The binder covers a mostly helical surface of bacterial osmotically inducible protein C, formed by two stretches of the chain and their neighboring loop residues. The binder is a nanobody (VHH), numbered sequentially rather than by an antibody scheme.

Target sequence: MMTQRITATWQSNMAFSSDIDGHTVVTDAPESIGGTNSGPSPKKLMMTSLAGCSGIDVAMILGKMRVEVDDFSIEVSGELSDGEPSVYTRMHLRYVFAGKNLPFEKLQRAVQLSQEKYCGVSIMYARIMDISWEIVVKE

Starting binder: EVKLVESGGGLVQPGGSLRLSCAASGSISSLIDMGWYRQTPGKQRDLVADILDSGSANYGDSVKGRFTISRDNTKNTVYLQMNSLKPEDTAVYYCYGLDLNIELYWGQGTQVTVSS

Predicted complex (target, then binder):
Amino acid sequence: MMTQRITATWQSNMAFSSDIDGHTVVTDAPESIGGTNSGPSPKKLMMTSLAGCSGIDVAMILGKMRVEVDDFSIEVSGELSDGEPSVYTRMHLRYVFAGKNLPFEKLQRAVQLSQEKYCGVSIMYARIMDISWEIVVKE
Amino acid sequence: EVKLVESGGGLVQPGGSLRLSCAASGSISSLIDMGWYRQTPGKQRDLVADILDSGSANYGDSVKGRFTISRDNTKNTVYLQMNSLKPEDTAVYYCYGLDLNIELYWGQGTQVTVSS
């Protein structure tokens, strides 16, 4: 069992700064609710975490399968509930790969392994919301 | 511990055939990708063929139409049928496998020599 710790330190108003393994992340609120928009909204960072965690898995797996891509991005969209608090009820990931003659079945297998086995963020989120994904190949 | 053991290499005349086998042994229950790379002295390993657990196969350009890869998922064994062999196919052939824990395994290699 291992414990991880971060500290979010109040900066001013609604802004908090976290040092994560030597990297600084500032979260803030938009001006419409009293913030100064000095960093991303904390709730949207949930989508960033999902894309980043799965992206690391997919990049590693494709490397071991010897699949070379020219470019790779993950687009995440989230549906919000109507009530308060507003929560994500669904997230959808579009895995976008660019390259010539890409082996689609290997791309699909890499994404499947991330989503079903390796991406802890996706596994945790899937317990409380719908997670779906698709693959887009551009030449 | 997982080990990959190749067999079937040897000396063959141009135009001949060889069949390579590679069996995974140890505590591994399945491999998602298996295949063969080959290496000539002073060069990096080049893809010969690979095959997913689904049966989807890919081939290097220089071997398409001459080599056929297949696998038996129940035995964690991959086969490479090499037909119409050319001197350019002379190399050490390495089996590889990627398991469900994304661990990559290589065999020790088997020499294939195509010569008169």

All structures here are predicted, and every binding outcome is inferred from them rather than measured. Each design is compared with the baseline, the best design so far. The first baseline is the starting binder, which has no reliable placement on the target.

## Design 1

With D53→N/L98→F in CDR2 and CDR3, the binder is predicted to bind worse. The mutations remove a negative charge and add an aromatic ring, but neither version docks convincingly, so contacts cannot explain the decline.

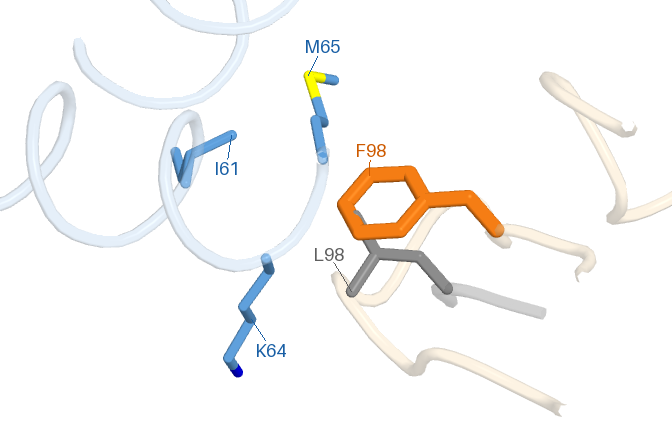
L98→F beside target I61, K64 and M65, with the old side chain gray, the new one orange and target residues blue. These views use one predicted model apiece and draw its polar contacts as dashes; a bond that most other predictions lack is treated as absent in the text.

## Design 2

L104→E in CDR3 leaves predicted binding about the same. The glutamate lies against target K64 and forms a salt bridge with target R66. Although the charges are complementary, they bring no clear advantage, and the mutation is not kept.

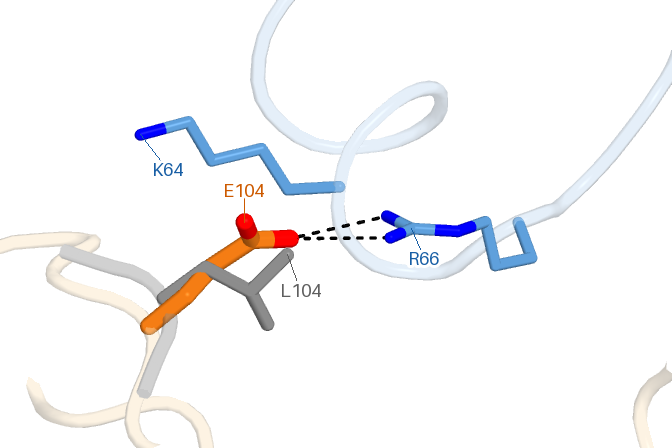
L104→E with target K64 and R66.

## Design 3

The S56→R/L100→E change decreases the binder's predicted affinity. CDR2 gains a positive charge and CDR3 a negative one. With no dependable pose before or after, the cause remains open.

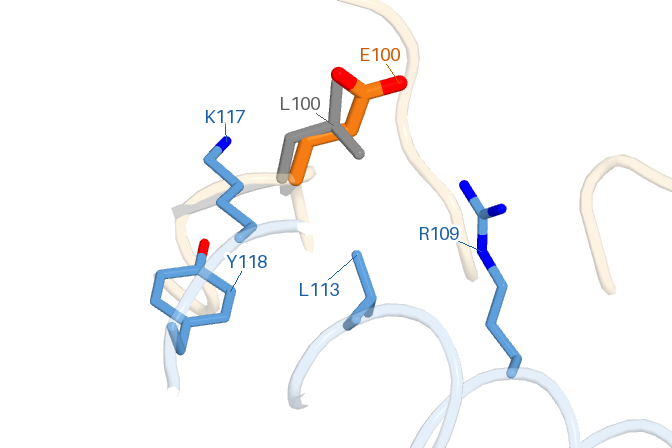
L100→E with target R109, L113, K117 and Y118.

## Design 4

D33→N in CDR1 is predicted to reduce affinity relative to the baseline. Asparagine removes the charge while staying polar and similar in size. Placement is still uncertain, leaving no contacts to interpret.

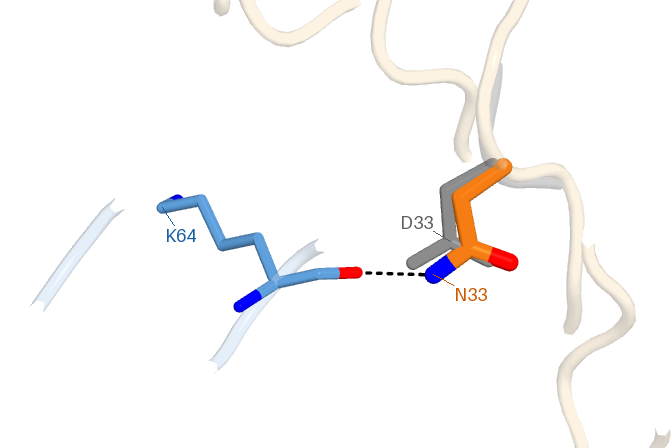
D33→N near target K64, with the old binder laid onto the new pose.

## Design 5

After D50→N/L52→P, modelled binding moves downward. CDR2 loses a charge and gains a proline, which restricts the backbone. Either could matter, but there is no settled pose to show how.

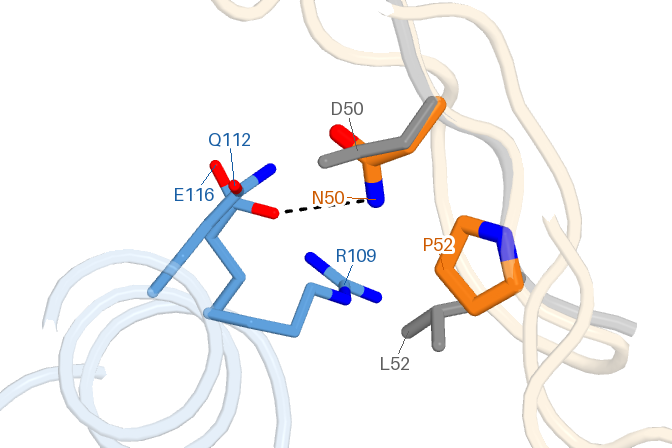
D50→N/L52→P near target R109, Q112 and E116, with the old binder laid onto the new pose.

## Design 6

D33→I/N101→D is strongly affinity-enhancing in the prediction. The binder now takes a definite position, with its I33 against target M65 and its CDR3 D101 in a salt bridge with target K117.

A hydrocarbon side chain suits methionine and a carboxylate suits lysine, although their contributions cannot be separated here. Both mutations enter the baseline.

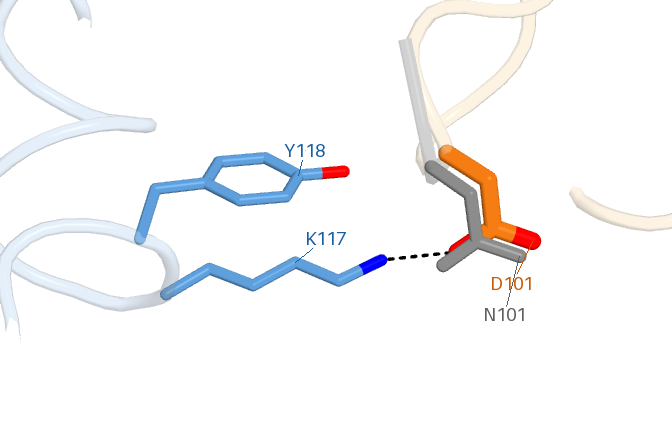
N101→D with target K117 and Y118.

## Design 7

With S56→K/L104→W in place, the binder is expected to bind far worse. In the baseline, binder S56 rests against target E105 and hydrogen-bonds to it, while binder L104 only grazes target K64. The variant loses its defined pose. Lysine might seem a natural partner for that glutamate, but one or both larger side chains may fit poorly.

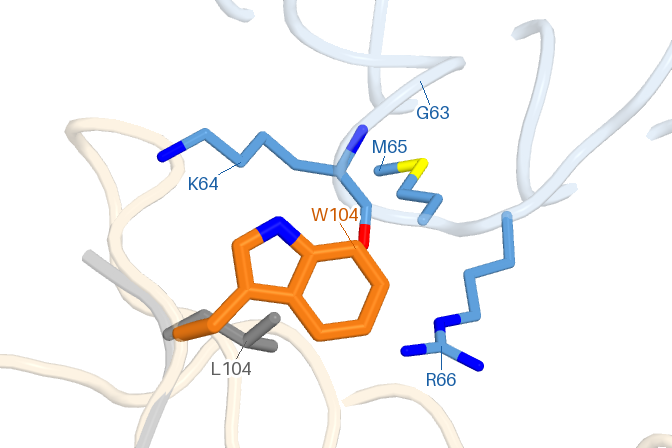
L104→W near target G63, K64, M65 and R66, with the variant laid onto the earlier pose.

## Design 8

I33→W/L52→G/I102→H produces much weaker predicted binding, and the binder no longer docks reliably. Beforehand, its I33 meets target M65 and its L52 lies along target E105 and K106. Its I102, in CDR3, nestles among target M60, I61, K64 and Y118. Added bulk, a missing side chain and a polar ring could each disrupt this packing.

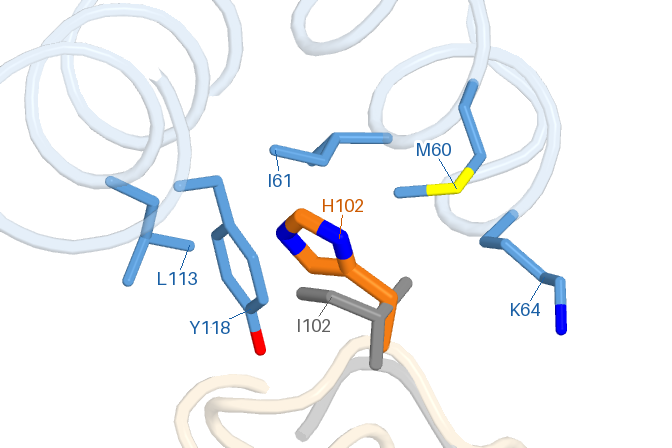
I102→H among target M60, I61, K64, L113 and Y118, with the variant laid onto the earlier pose.

## Design 9

The N58→D/L100→I/L104→E change increases predicted affinity. In CDR2, position 58 goes from brushing target P103 and K106 to a salt bridge with that lysine. Binder E104 replaces a glancing contact with packing against target K64 and salt bridges to target K64 and R66. Binder I100 keeps the backbone hydrogen bond to target Y118, loses the one to target K117, and now presses against target L113 and K117.

Elsewhere, binder L52 reaches target R109, and binder Y96 hydrogen-bonds to the backbone of target K64. Better charge matching and packing probably contribute, but no single mutation can be credited, and L104→E alone is about neutral in the starting binder. All three are carried forward.

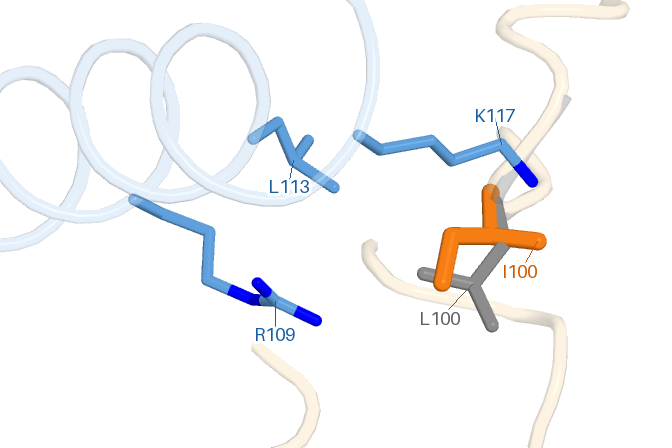
L100→I with target R109, L113 and K117.

## Design 10

I33→L is predicted to enhance affinity over the baseline. Leucine keeps the contact with target M65 and also reaches target K106. Binder I102 regains a backbone hydrogen bond to target K64, while binder E104 loses its salt bridge to that lysine. Leucine and isoleucine are the same size, so the gain probably reflects shape. L33 joins the baseline.

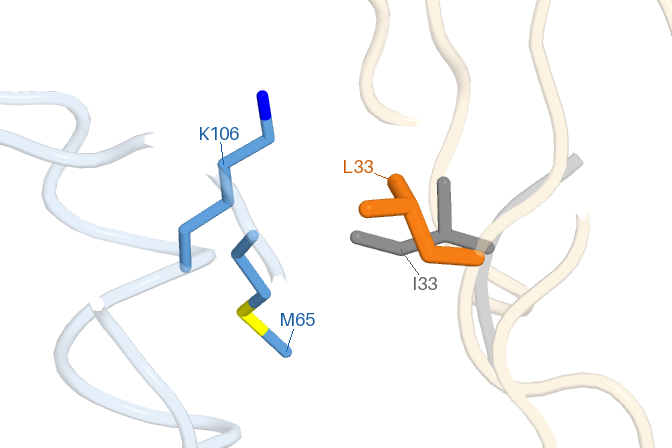
I33→L with target M65 and K106.

## Design 11

Modelled binding after I32→Y/L52→I moves sharply downward. In CDR1, I32 only skims target M65, R109 and L113, whereas tyrosine lies against the first two. Binder I52, however, misses target R109, and packing is lost between binder S56 and target E105 and between binder I100 and target L113. These losses may outweigh the new contacts.

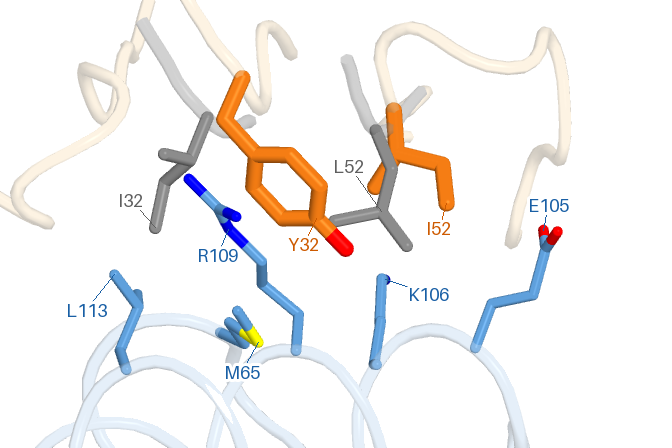
I32→Y/L52→I with target M65, E105, K106, R109 and L113.

## Design 12

D53→L/I100→Q is computed to be strongly affinity-reducing. Binder D53 forms a salt bridge with target R109, while leucine finds no lasting partner. Binder Q100 makes backbone hydrogen bonds to target K117 and Y118 but gives up the packing against target L113. Both mutations appear to discard a chemical match, one ionic and one hydrophobic.

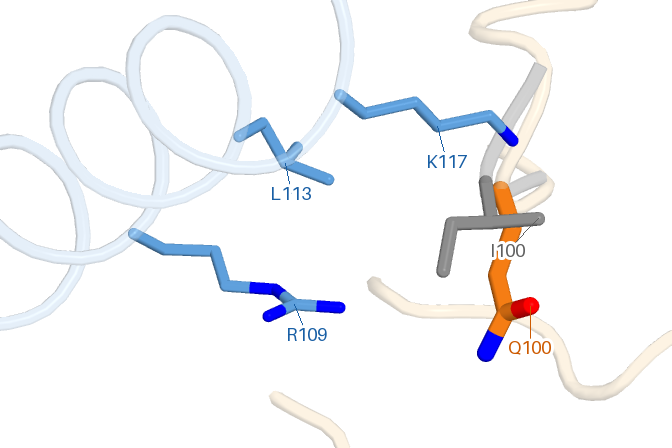
I100→Q with target R109, L113 and K117.

## Design 13

Carrying I32→K, the binder is predicted to bind far worse. Of isoleucine's faint contacts, only the one with target R109 remains. Binder L52, I100 and I102 also lose their packing against target R109, L113 and M60, respectively. A positive charge near the arginine may unsettle the surrounding interface.

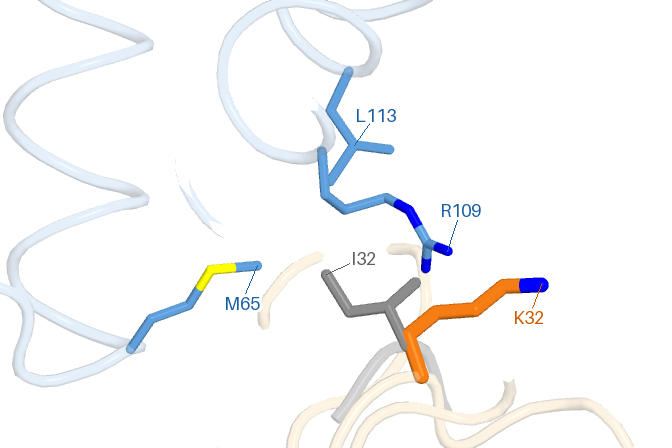
I32→K with target M65, R109 and L113.

## Design 14

I100→W yields weaker modelled binding. Tryptophan retains the contact with target L113, reaches target R109 and adds a backbone hydrogen bond to target K117. Binder L52 meanwhile loses its contact with that arginine, suggesting that the large ring intrudes on existing packing.

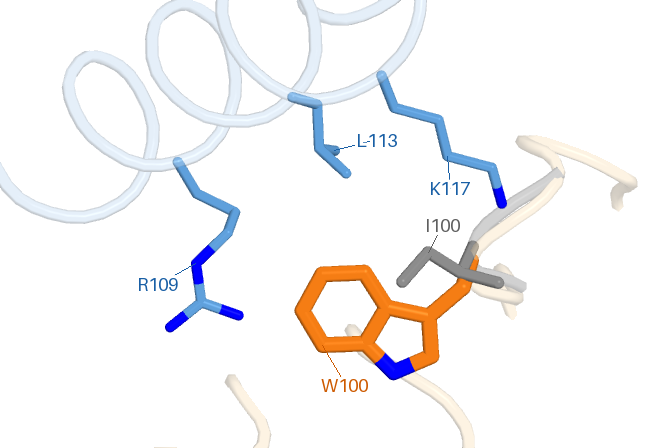
I100→W with target R109, L113 and K117.

## Design 15

Y96→I in CDR3 leaves predicted affinity essentially unchanged. The hydrogen bond to the backbone of target K64 gives way to a slight touch on target R66. Binder I102 and E104 lose some contacts, while binder I100 gains packing against target K117. The contacts do not clearly explain the tie, and the baseline keeps Y96.

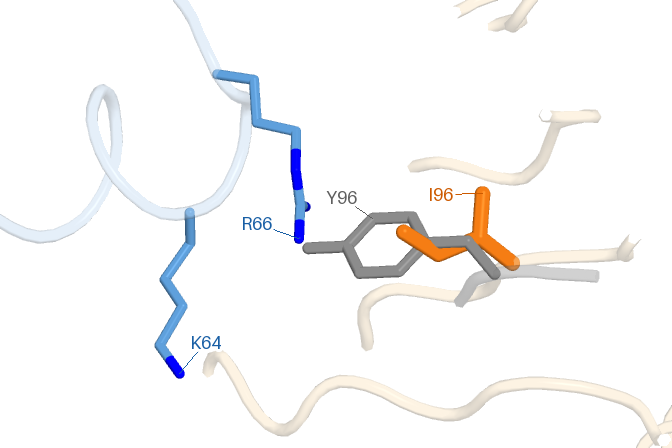
Y96→I with target K64 and R66.

## Design 16

S56→M is predicted to reduce affinity. Methionine still lies against target E105 but cannot supply serine's hydrogen bond. A small hydroxyl-bearing side chain seems the better partner for this carboxylate.

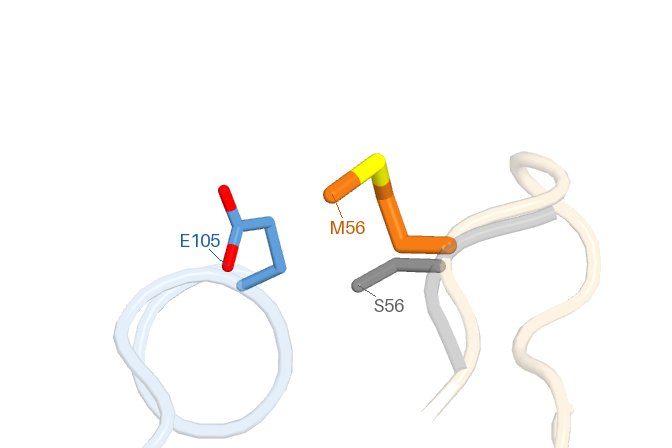
S56→M with target E105.

## Design 17

After D50→E/S54→K in CDR2, computed binding falls steeply. Binder E50 preserves aspartate's salt bridge with target K106 and adds packing there. Binder K54 trades serine's hydrogen bond to target E105 for contact with target R109. The lost bond and adjacent positive charges are plausible causes, though the longer acid may also contribute.

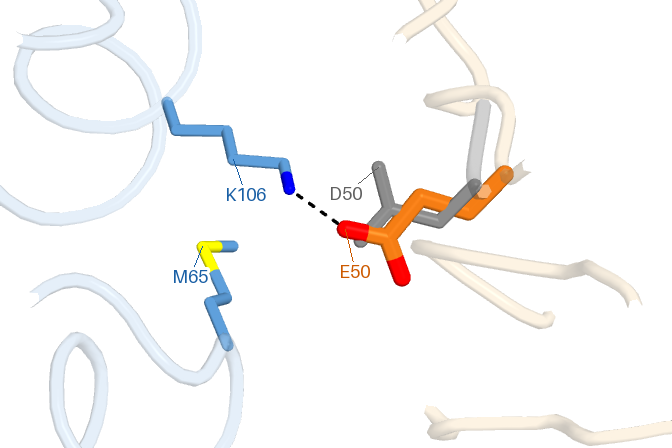
D50→E with target M65 and K106.

## Design 18

The prediction for L52→E/I100→W/E104→D is strongly affinity-reducing. The binder shifts: its E52 meets target R66 and pairs with target K106, its W100 leaves target L113 for E105, K106 and R109, and its D104 has no stable partner. The salt bridges from binder D50 and D53 to target K106 and R109 break, and the new contacts apparently fail to compensate.

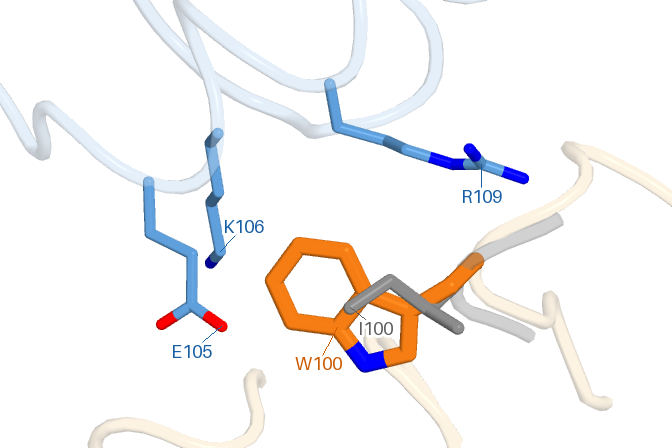
I100→W near target E105, K106 and R109, with the old binder laid onto the new pose.

## What the predictions favor

The best overall is design 10, which carries D33→L/N58→D/L100→I/N101→D/L104→E. It is predicted to bind far better than the starting binder, with moderate confidence in the interface.

Final binder: EVKLVESGGGLVQPGGSLRLSCAASGSISSLILMGWYRQTPGKQRDLVADILDSGSADYGDSVKGRFTISRDNTKNTVYLQMNSLKPEDTAVYYCYGLDIDIEEYWGQGTQVTVSS

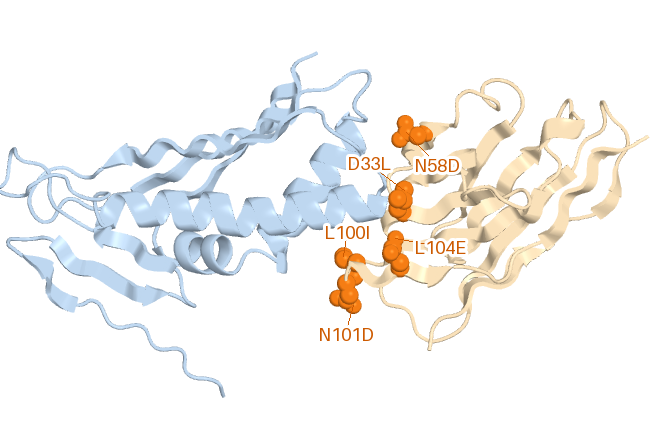
The final complex, with the target pale blue, the binder pale orange and side chains that differ from the start as orange spheres.

The predictions favor acidic side chains facing this target's lysines and arginines. Binder D50 and D58 pair with target K106, binder D53 with target R109, binder D101 with target K117, and binder E104 with target R66. The target's acidic E105 takes hydrogen bonds from binder S54 and S56.

They also favor medium-sized aliphatic residues for packing: binder L33 against target M65 and K106, binder L52 across target E105, K106 and R109, binder I100 against target L113, and binder I102 among target M60, I61, K64 and Y118. Binder I32 is worth keeping despite its light contacts, whereas position 96 tolerates isoleucine.

Single mutations argue against lysine at binder position 32, asparagine at 33, methionine at 56 and tryptophan at 100. Combined mutations suggest, less directly, avoiding positive charges at 54 and 56, large rings at 32, 33 and 104, polar residues at 100 and 102, and replacements for L52 or D53.